Mutating a minibinder against a putative quinol monooxygenase

The target, a putative quinol monooxygenase from Kiloniellaceae: MLWISAGIEVQDHAEIERARTELEKLVAATQHEPDCFKFEILQNIEKPQCFTLWECWADADALKAHFETTHTKAYLALGLTEVNYIERLESCAGGAMEQAA

The starting minibinder, 86 residues long: QQQSSSSASEALRAKYRSKLKQAKSTFKAAKARYERSKANGDDGGGDDAKELKKALKEYKEARTEYIVLLRLGFDDEEDLLSFLQQ

The predicted pose of the binder on its target:
Amino acid sequence: MLWISAGIEVQDHAEIERARTELEKLVAATQHEPDCFKFEILQNIEKPQCFTLWECWADADALKAHFETTHTKAYLALGLTEVNYIERLESCAGGAMEQAA
Amino acid sequence: QQQSSSSASEALRAKYRSKLKQAKSTFKAAKARYERSKANGDDGGGDDAKELKKALKEYKEARTEYIVLLRLGFDDEEDLLSFLQQ
């Protein structure tokens, strides 16, 4: 499983409400991807232009397929947000997550 | 004997981050020129509008490249470019 933690930031403050709406559409459409296990987008309370993505994918191929979808391409084409950070993560080496699968 | 793949990956990320930063700067400059032309009563003269459209396209492309590089974790530019050209 591939976990993603990412921060994104709306560049034009006049676009914050639009970006929230478009991100909601992206979340809803992404739920239909069969190898997407988690795709959540959360808005920063103190910095409303900032959003956190919390994602879990079956593997790197699942994430590759996500970039090929029309809903992902449509969001990226709007050009509303930039990436502040991305962390590619795996479960801790305690073995408990492997057993929970 | 440590693997040096983290050094190559860091260099590749730095390259594409720099490309994105440059494209953003060009876009902001083109946007400011276009908006000042509009505020001065120009009808948006074709050159400023054309430069803004070009700069915006390049900025969006650089952003997508950087997002893909980071999310998919490419270590090799050839692999990144091959994926982007699909």

The site spanned target helices and strands. The binder's second helix lay across a hydrophobic patch formed by target Leu63, Phe67, Leu76, Val83 and Ile86, and also reached target Glu55. Target Gln11 and Glu82 offered polar partners, with Glu82 meeting both the first and second binder helices.

All structures and changes in binding described here were computed, not measured. Each trial began from the best design so far, called the template.

Trial 1, V68F, left predicted binding about the same. Binder Val68, in the second helix, rested against target Phe67, and phenylalanine did likewise. The larger ring found no new partner, and valine stayed.

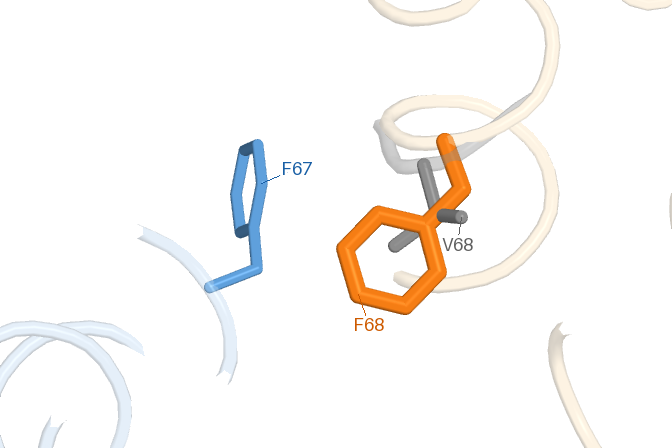
V68F beside target Phe67, with the old side chain in gray, the new one in orange and the target residue in blue. Only one of the repeated predictions is pictured each time, with dashes for its possible hydrogen bonds; the text goes by what most predictions agree on, which may be fewer bonds.

Trial 2 made S4P, which performed on a par with the template in silico. Neither serine nor proline at this early position in the binder's first helix kept steady contact with the target. The mutation was dropped.

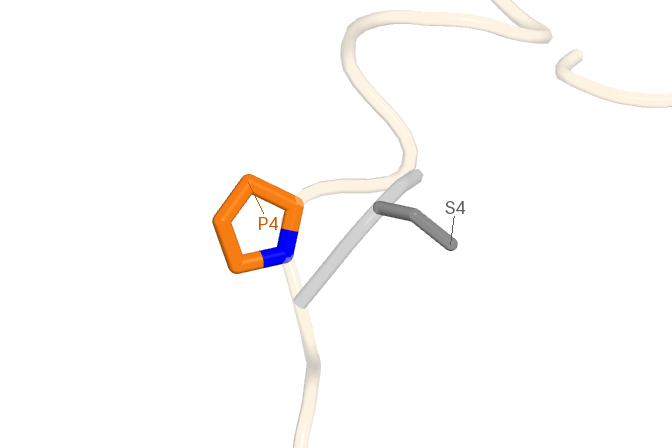
S4P, with the old binder overlaid on the new pose and no target residue near enough to draw.

Trial 3 paired K60R with V68I in the second helix, with little expected effect on affinity. Binder Lys60 had hydrogen-bonded to the backbone of target Ala77 and lain against Ala77 and Gly79, whereas arginine only grazed Ala77. Binder Ile68 preserved the contact with target Phe67. Neither mutation was kept.

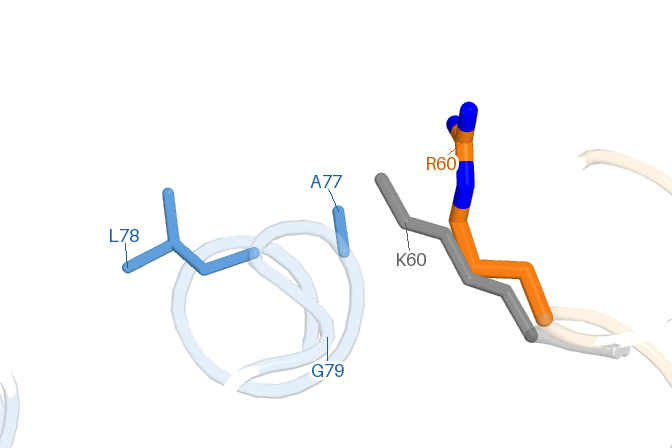
K60R with target Ala77, Leu78 and Gly79.

In trial 4, K24R in the first helix made the design about as likely to bind as before, by the model. Arginine retained the salt bridge from binder Lys24 to target Glu82 but lost the hydrogen bond to target Gln11. Preserving the positive charge may have been enough. The template kept lysine.

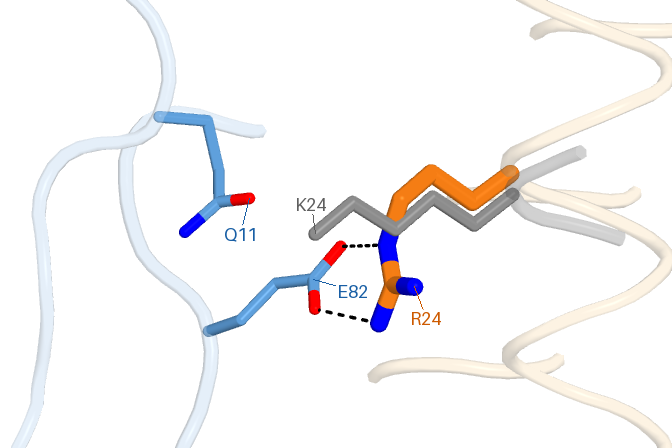
K24R with target Gln11 and Glu82.

Trial 5, R63M, was predicted to stabilize the complex. Binder Arg63, in the second helix, had hydrogen-bonded to the backbone of target Gly79 and Thr81. Methionine gave up those bonds but still nestled against target Gly79 and Glu82. Elsewhere, binder Thr64 gained contact with target Leu76, while binder Lys24 lost its packing against Glu82 but kept the salt bridge. Burying a charge means stripping away water, and the backbone bonds may not have repaid that cost. R63M entered the template.

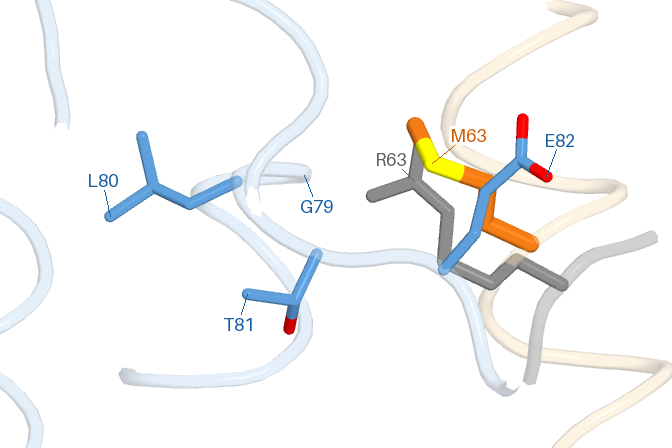
R63M with target Gly79, Leu80, Thr81 and Glu82.

Trial 6 introduced F83R in the third helix, and the variant underperformed badly in silico. In the template, binder Phe83 lay against target Lys64, Phe67 and Glu68. With arginine, the binder could not be placed reliably, so its new contacts were unknown. A flexible, charged side chain was probably a poor substitute for a flat ring against this helix. Phenylalanine stayed.

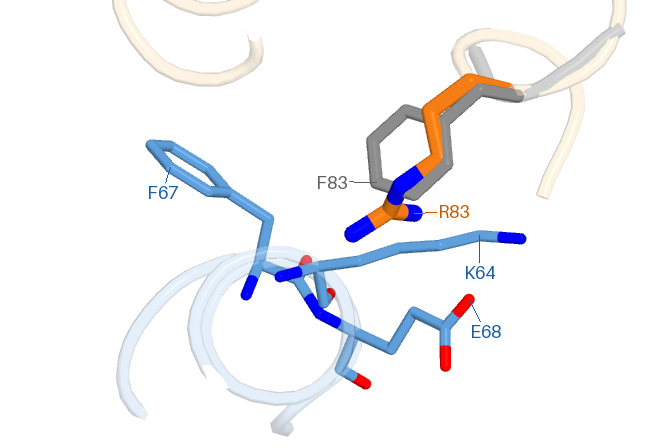
F83R overlaid on the earlier design's pose, with target Lys64, Phe67 and Glu68.

Trial 7 combined L20Q and Y66F, which together were expected to enhance affinity. In the first helix, binder Leu20 had only brushed target Glu82, whereas glutamine settled against it. In the second, binder Phe66 met target Val83 just as tyrosine had. An amide plausibly suited the acidic neighbor, and a ring without a hydroxyl may have suited the valine, but neither mutation was tested alone. Both were carried forward.

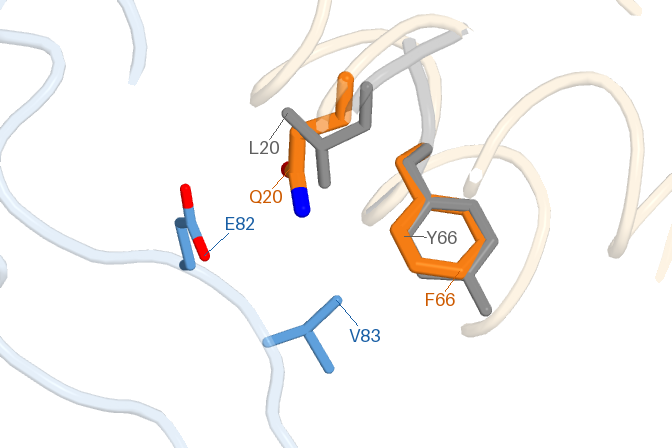
Y66F and L20Q with target Glu82 and Val83.

With L70V and L72S in the second helix, trial 8 produced a design far less likely to bind, by the model. Binder Leu70 had spanned target Val83 and Ile86, but valine reached only Ile86. Binder Leu72 had covered target Leu63, Lys64 and Phe67, whereas Ser72 showed just a backbone hydrogen bond to target Arg88. New contacts, from binder Ile67 to target Leu76 and binder Phe74 to target Lys64, apparently could not replace the lost hydrophobic packing. Each mutation's share was unresolved, and both were discarded.

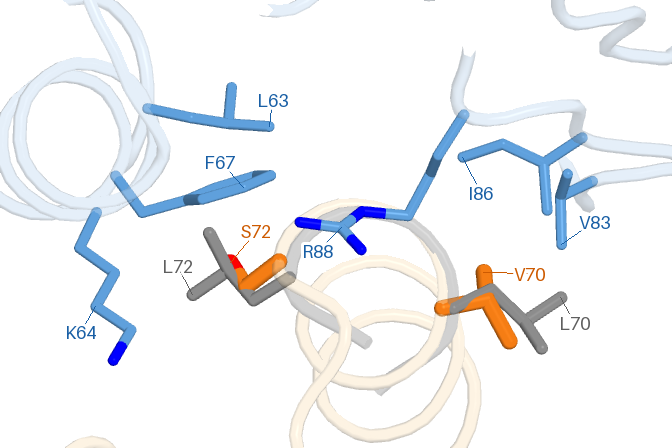
L72S and L70V with target Leu63, Lys64, Phe67, Val83, Ile86 and Arg88.

Trial 9, K60S, was predicted to destabilize the complex. Binder Lys60 by then lay along target Leu78 and Gly79. Serine merely skimmed target Lys73, and the binder shifted. Binder Lys21 gained a salt bridge to target Glu82, and binder Lys24 traded its hydrogen bond to target Gln11 for one to the Gly79 backbone. Binder Gln20 lost its packing against Glu82, and binder Tyr59 its hydrogen bond to it. Since arginine had been tolerated at position 60, a long, positive side chain may have helped hold the pose. Lysine was retained.

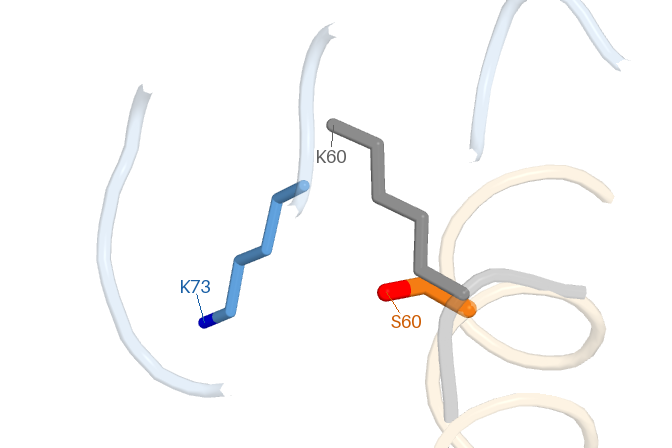
K60S with target Lys73, the old binder overlaid on the new pose.

Trial 10 made Q20E and Y59R, a pair expected to reduce affinity. Binder Glu20 put a negative charge near target Glu82. In the second helix, binder Arg59 replaced tyrosine's hydrogen bond to Glu82 with a salt bridge and touched target Gln11. Binder Met63 and Ile67 picked up target Thr81 and Phe67, respectively, but binder Phe66 and Leu70 lost target Val83. Repulsion and lost packing may have outweighed the salt bridge, though the mutations were not separated. Neither was adopted.

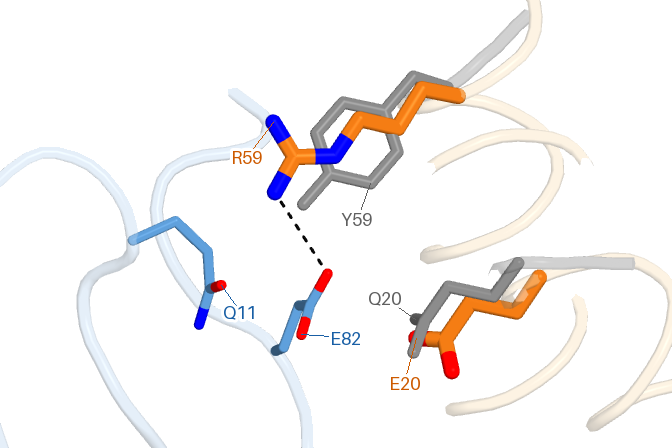
Y59R and Q20E with target Gln11 and Glu82.

In trial 11, K24L fell far short of the template in silico. Binder Lys24 had offered a hydrogen bond to target Gln11 and a salt bridge to target Glu82. Leucine's side chain could form neither, and no dependable binding arrangement emerged. Alongside the tolerance of arginine, this suggested a need for positive charge here. Lysine stayed.

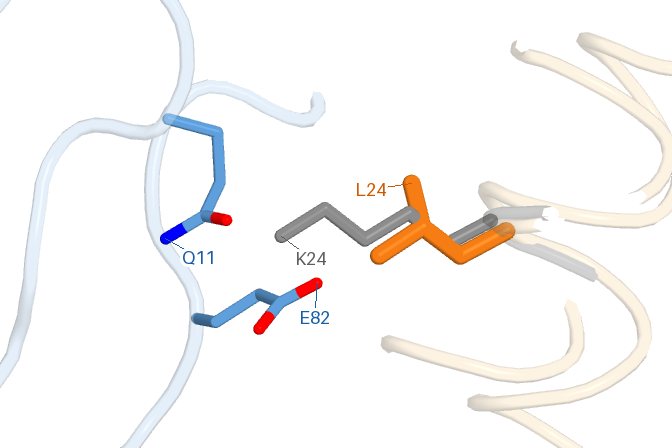
K24L overlaid on the earlier design's pose, with target Gln11 and Glu82.

Trial 12, F66I, was predicted to destabilize the complex severely. Both tyrosine and phenylalanine at binder position 66 had rested on target Val83, but with isoleucine the model could not settle on a pose. The shorter, beta-branched side chain perhaps lacked a ring's reach and shape. It was rejected.

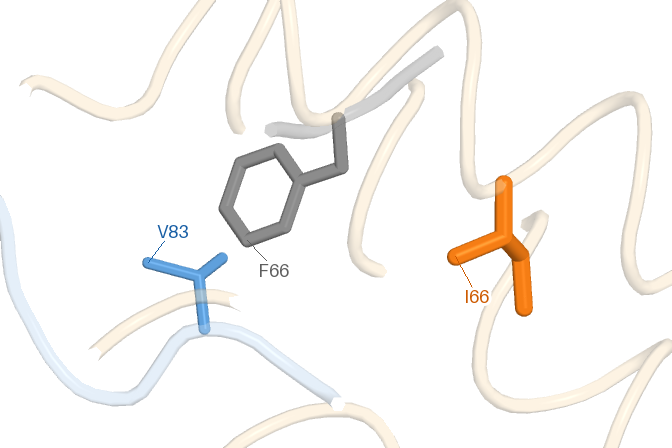
F66I overlaid on the earlier design's pose, with target Val83.

L70H, in trial 13, made binding much less likely, by the model. Binder Leu70 had sat against target Val83 and Ile86, while the histidine variant's placement was too uncertain to interpret. A polar ring probably matched those aliphatic side chains poorly, and the template kept leucine.

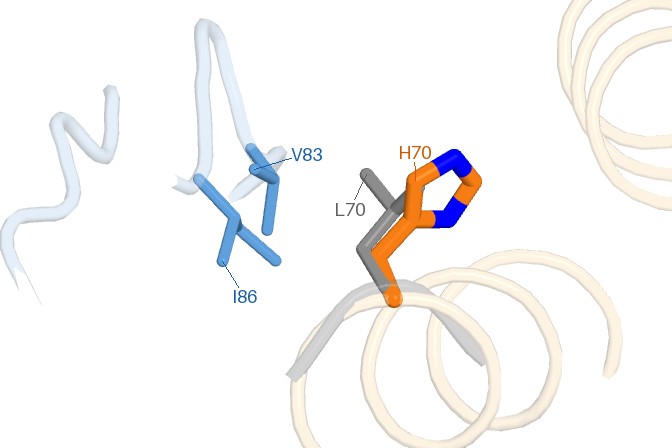
L70H with target Val83 and Ile86.

Trial 14 made R71M in the second helix and was expected to enhance affinity greatly. Binder Arg71 had formed a salt bridge with target Glu55 while lying against target Phe67 and Ile86. Methionine lost the bridge, kept that packing and the backbone hydrogen bond to target Arg88, and also reached target Ile4. These largely hydrophobic surroundings seemed to suit a flexible, nonpolar side chain better than a charged one, even one with an acidic partner. R71M joined the template.

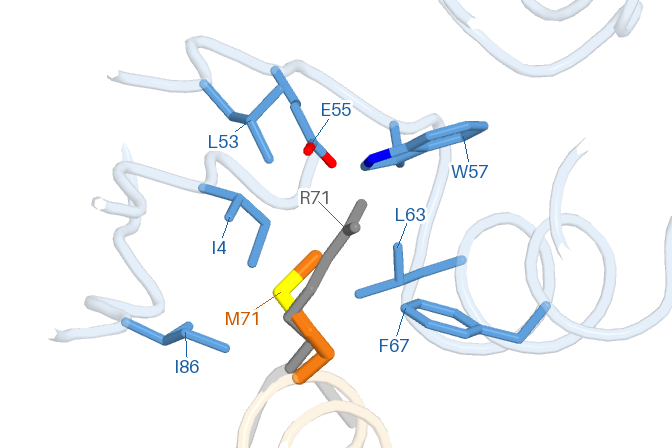
R71M with target Ile4, Leu53, Glu55, Trp57, Leu63, Phe67 and Ile86.

Trial 15, I67F in the second helix, roughly matched the template in silico. Binder Ile67 touched target Leu76 and Val83, and phenylalanine added target Ile8 and Phe67. The contacts did not explain why broader packing brought no gain. Isoleucine remained.

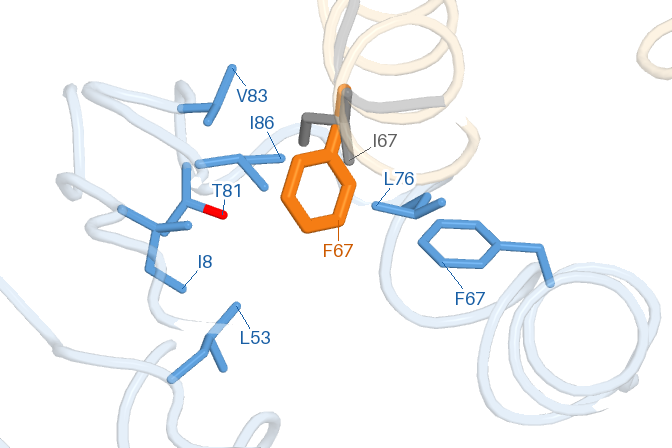
I67F with target Ile8, Leu53, Phe67, Leu76, Thr81, Val83 and Ile86.

Trial 16 repeated S4P on the newer template, and the predicted stability of the complex hardly moved. Again neither residue engaged the target steadily, and serine stayed.

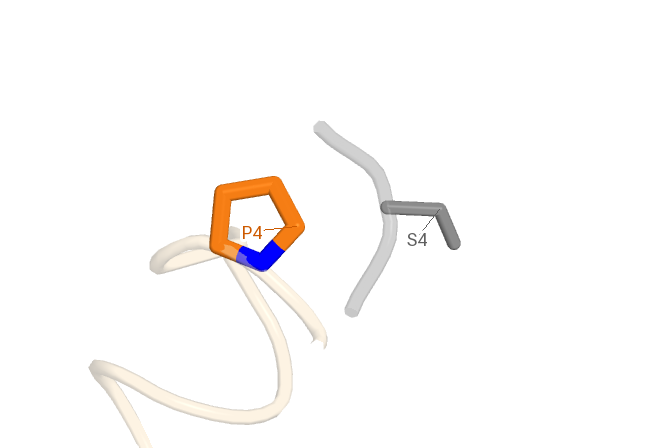
S4P, with the old binder superimposed on the new pose and no target residue within drawing range.

The best design came from trial 14 and carried L20Q, R63M, Y66F and R71M. It far outperformed the starting design in silico, and its interface was predicted with confidence.

Its sequence: QQQSSSSASEALRAKYRSKQKQAKSTFKAAKARYERSKANGDDGGGDDAKELKKALKEYKEAMTEFIVLLMLGFDDEEDLLSFLQQ

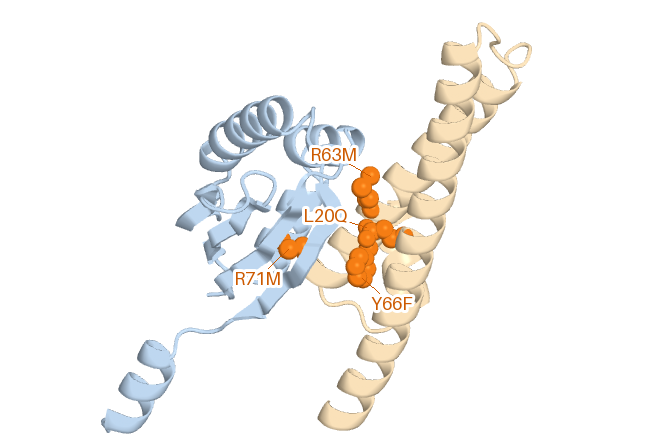
The whole final complex, with the target in pale blue, the binder in pale orange and side chains that differ from the start as orange spheres.

Against this target, the predictions favored a hydrophobic face on the binder's second helix. Methionine was preferred to arginine at binder position 63 and especially at 71, despite the polar bonds given up. An aromatic ring at 66 and leucine at 70 suited target Val83 and Ile86, while binder Leu72 and the third helix's Phe83 covered the region around target Lys64 and Phe67. Extra bulk at binder positions 67 and 68 was tolerated without benefit.

Around target Glu82, the predictions favored a positive residue at binder position 24, accompanied in the best design by neutral, polar Gln20 and Tyr59. They also favored a long, positive side chain at binder position 60. They argued against leucine at 24, serine at 60, isoleucine at 66, histidine at 70 and arginine at 83. On the evidence of paired mutations only, they also discouraged shrinking binder residues 70 and 72 together or placing an acid beside target Glu82.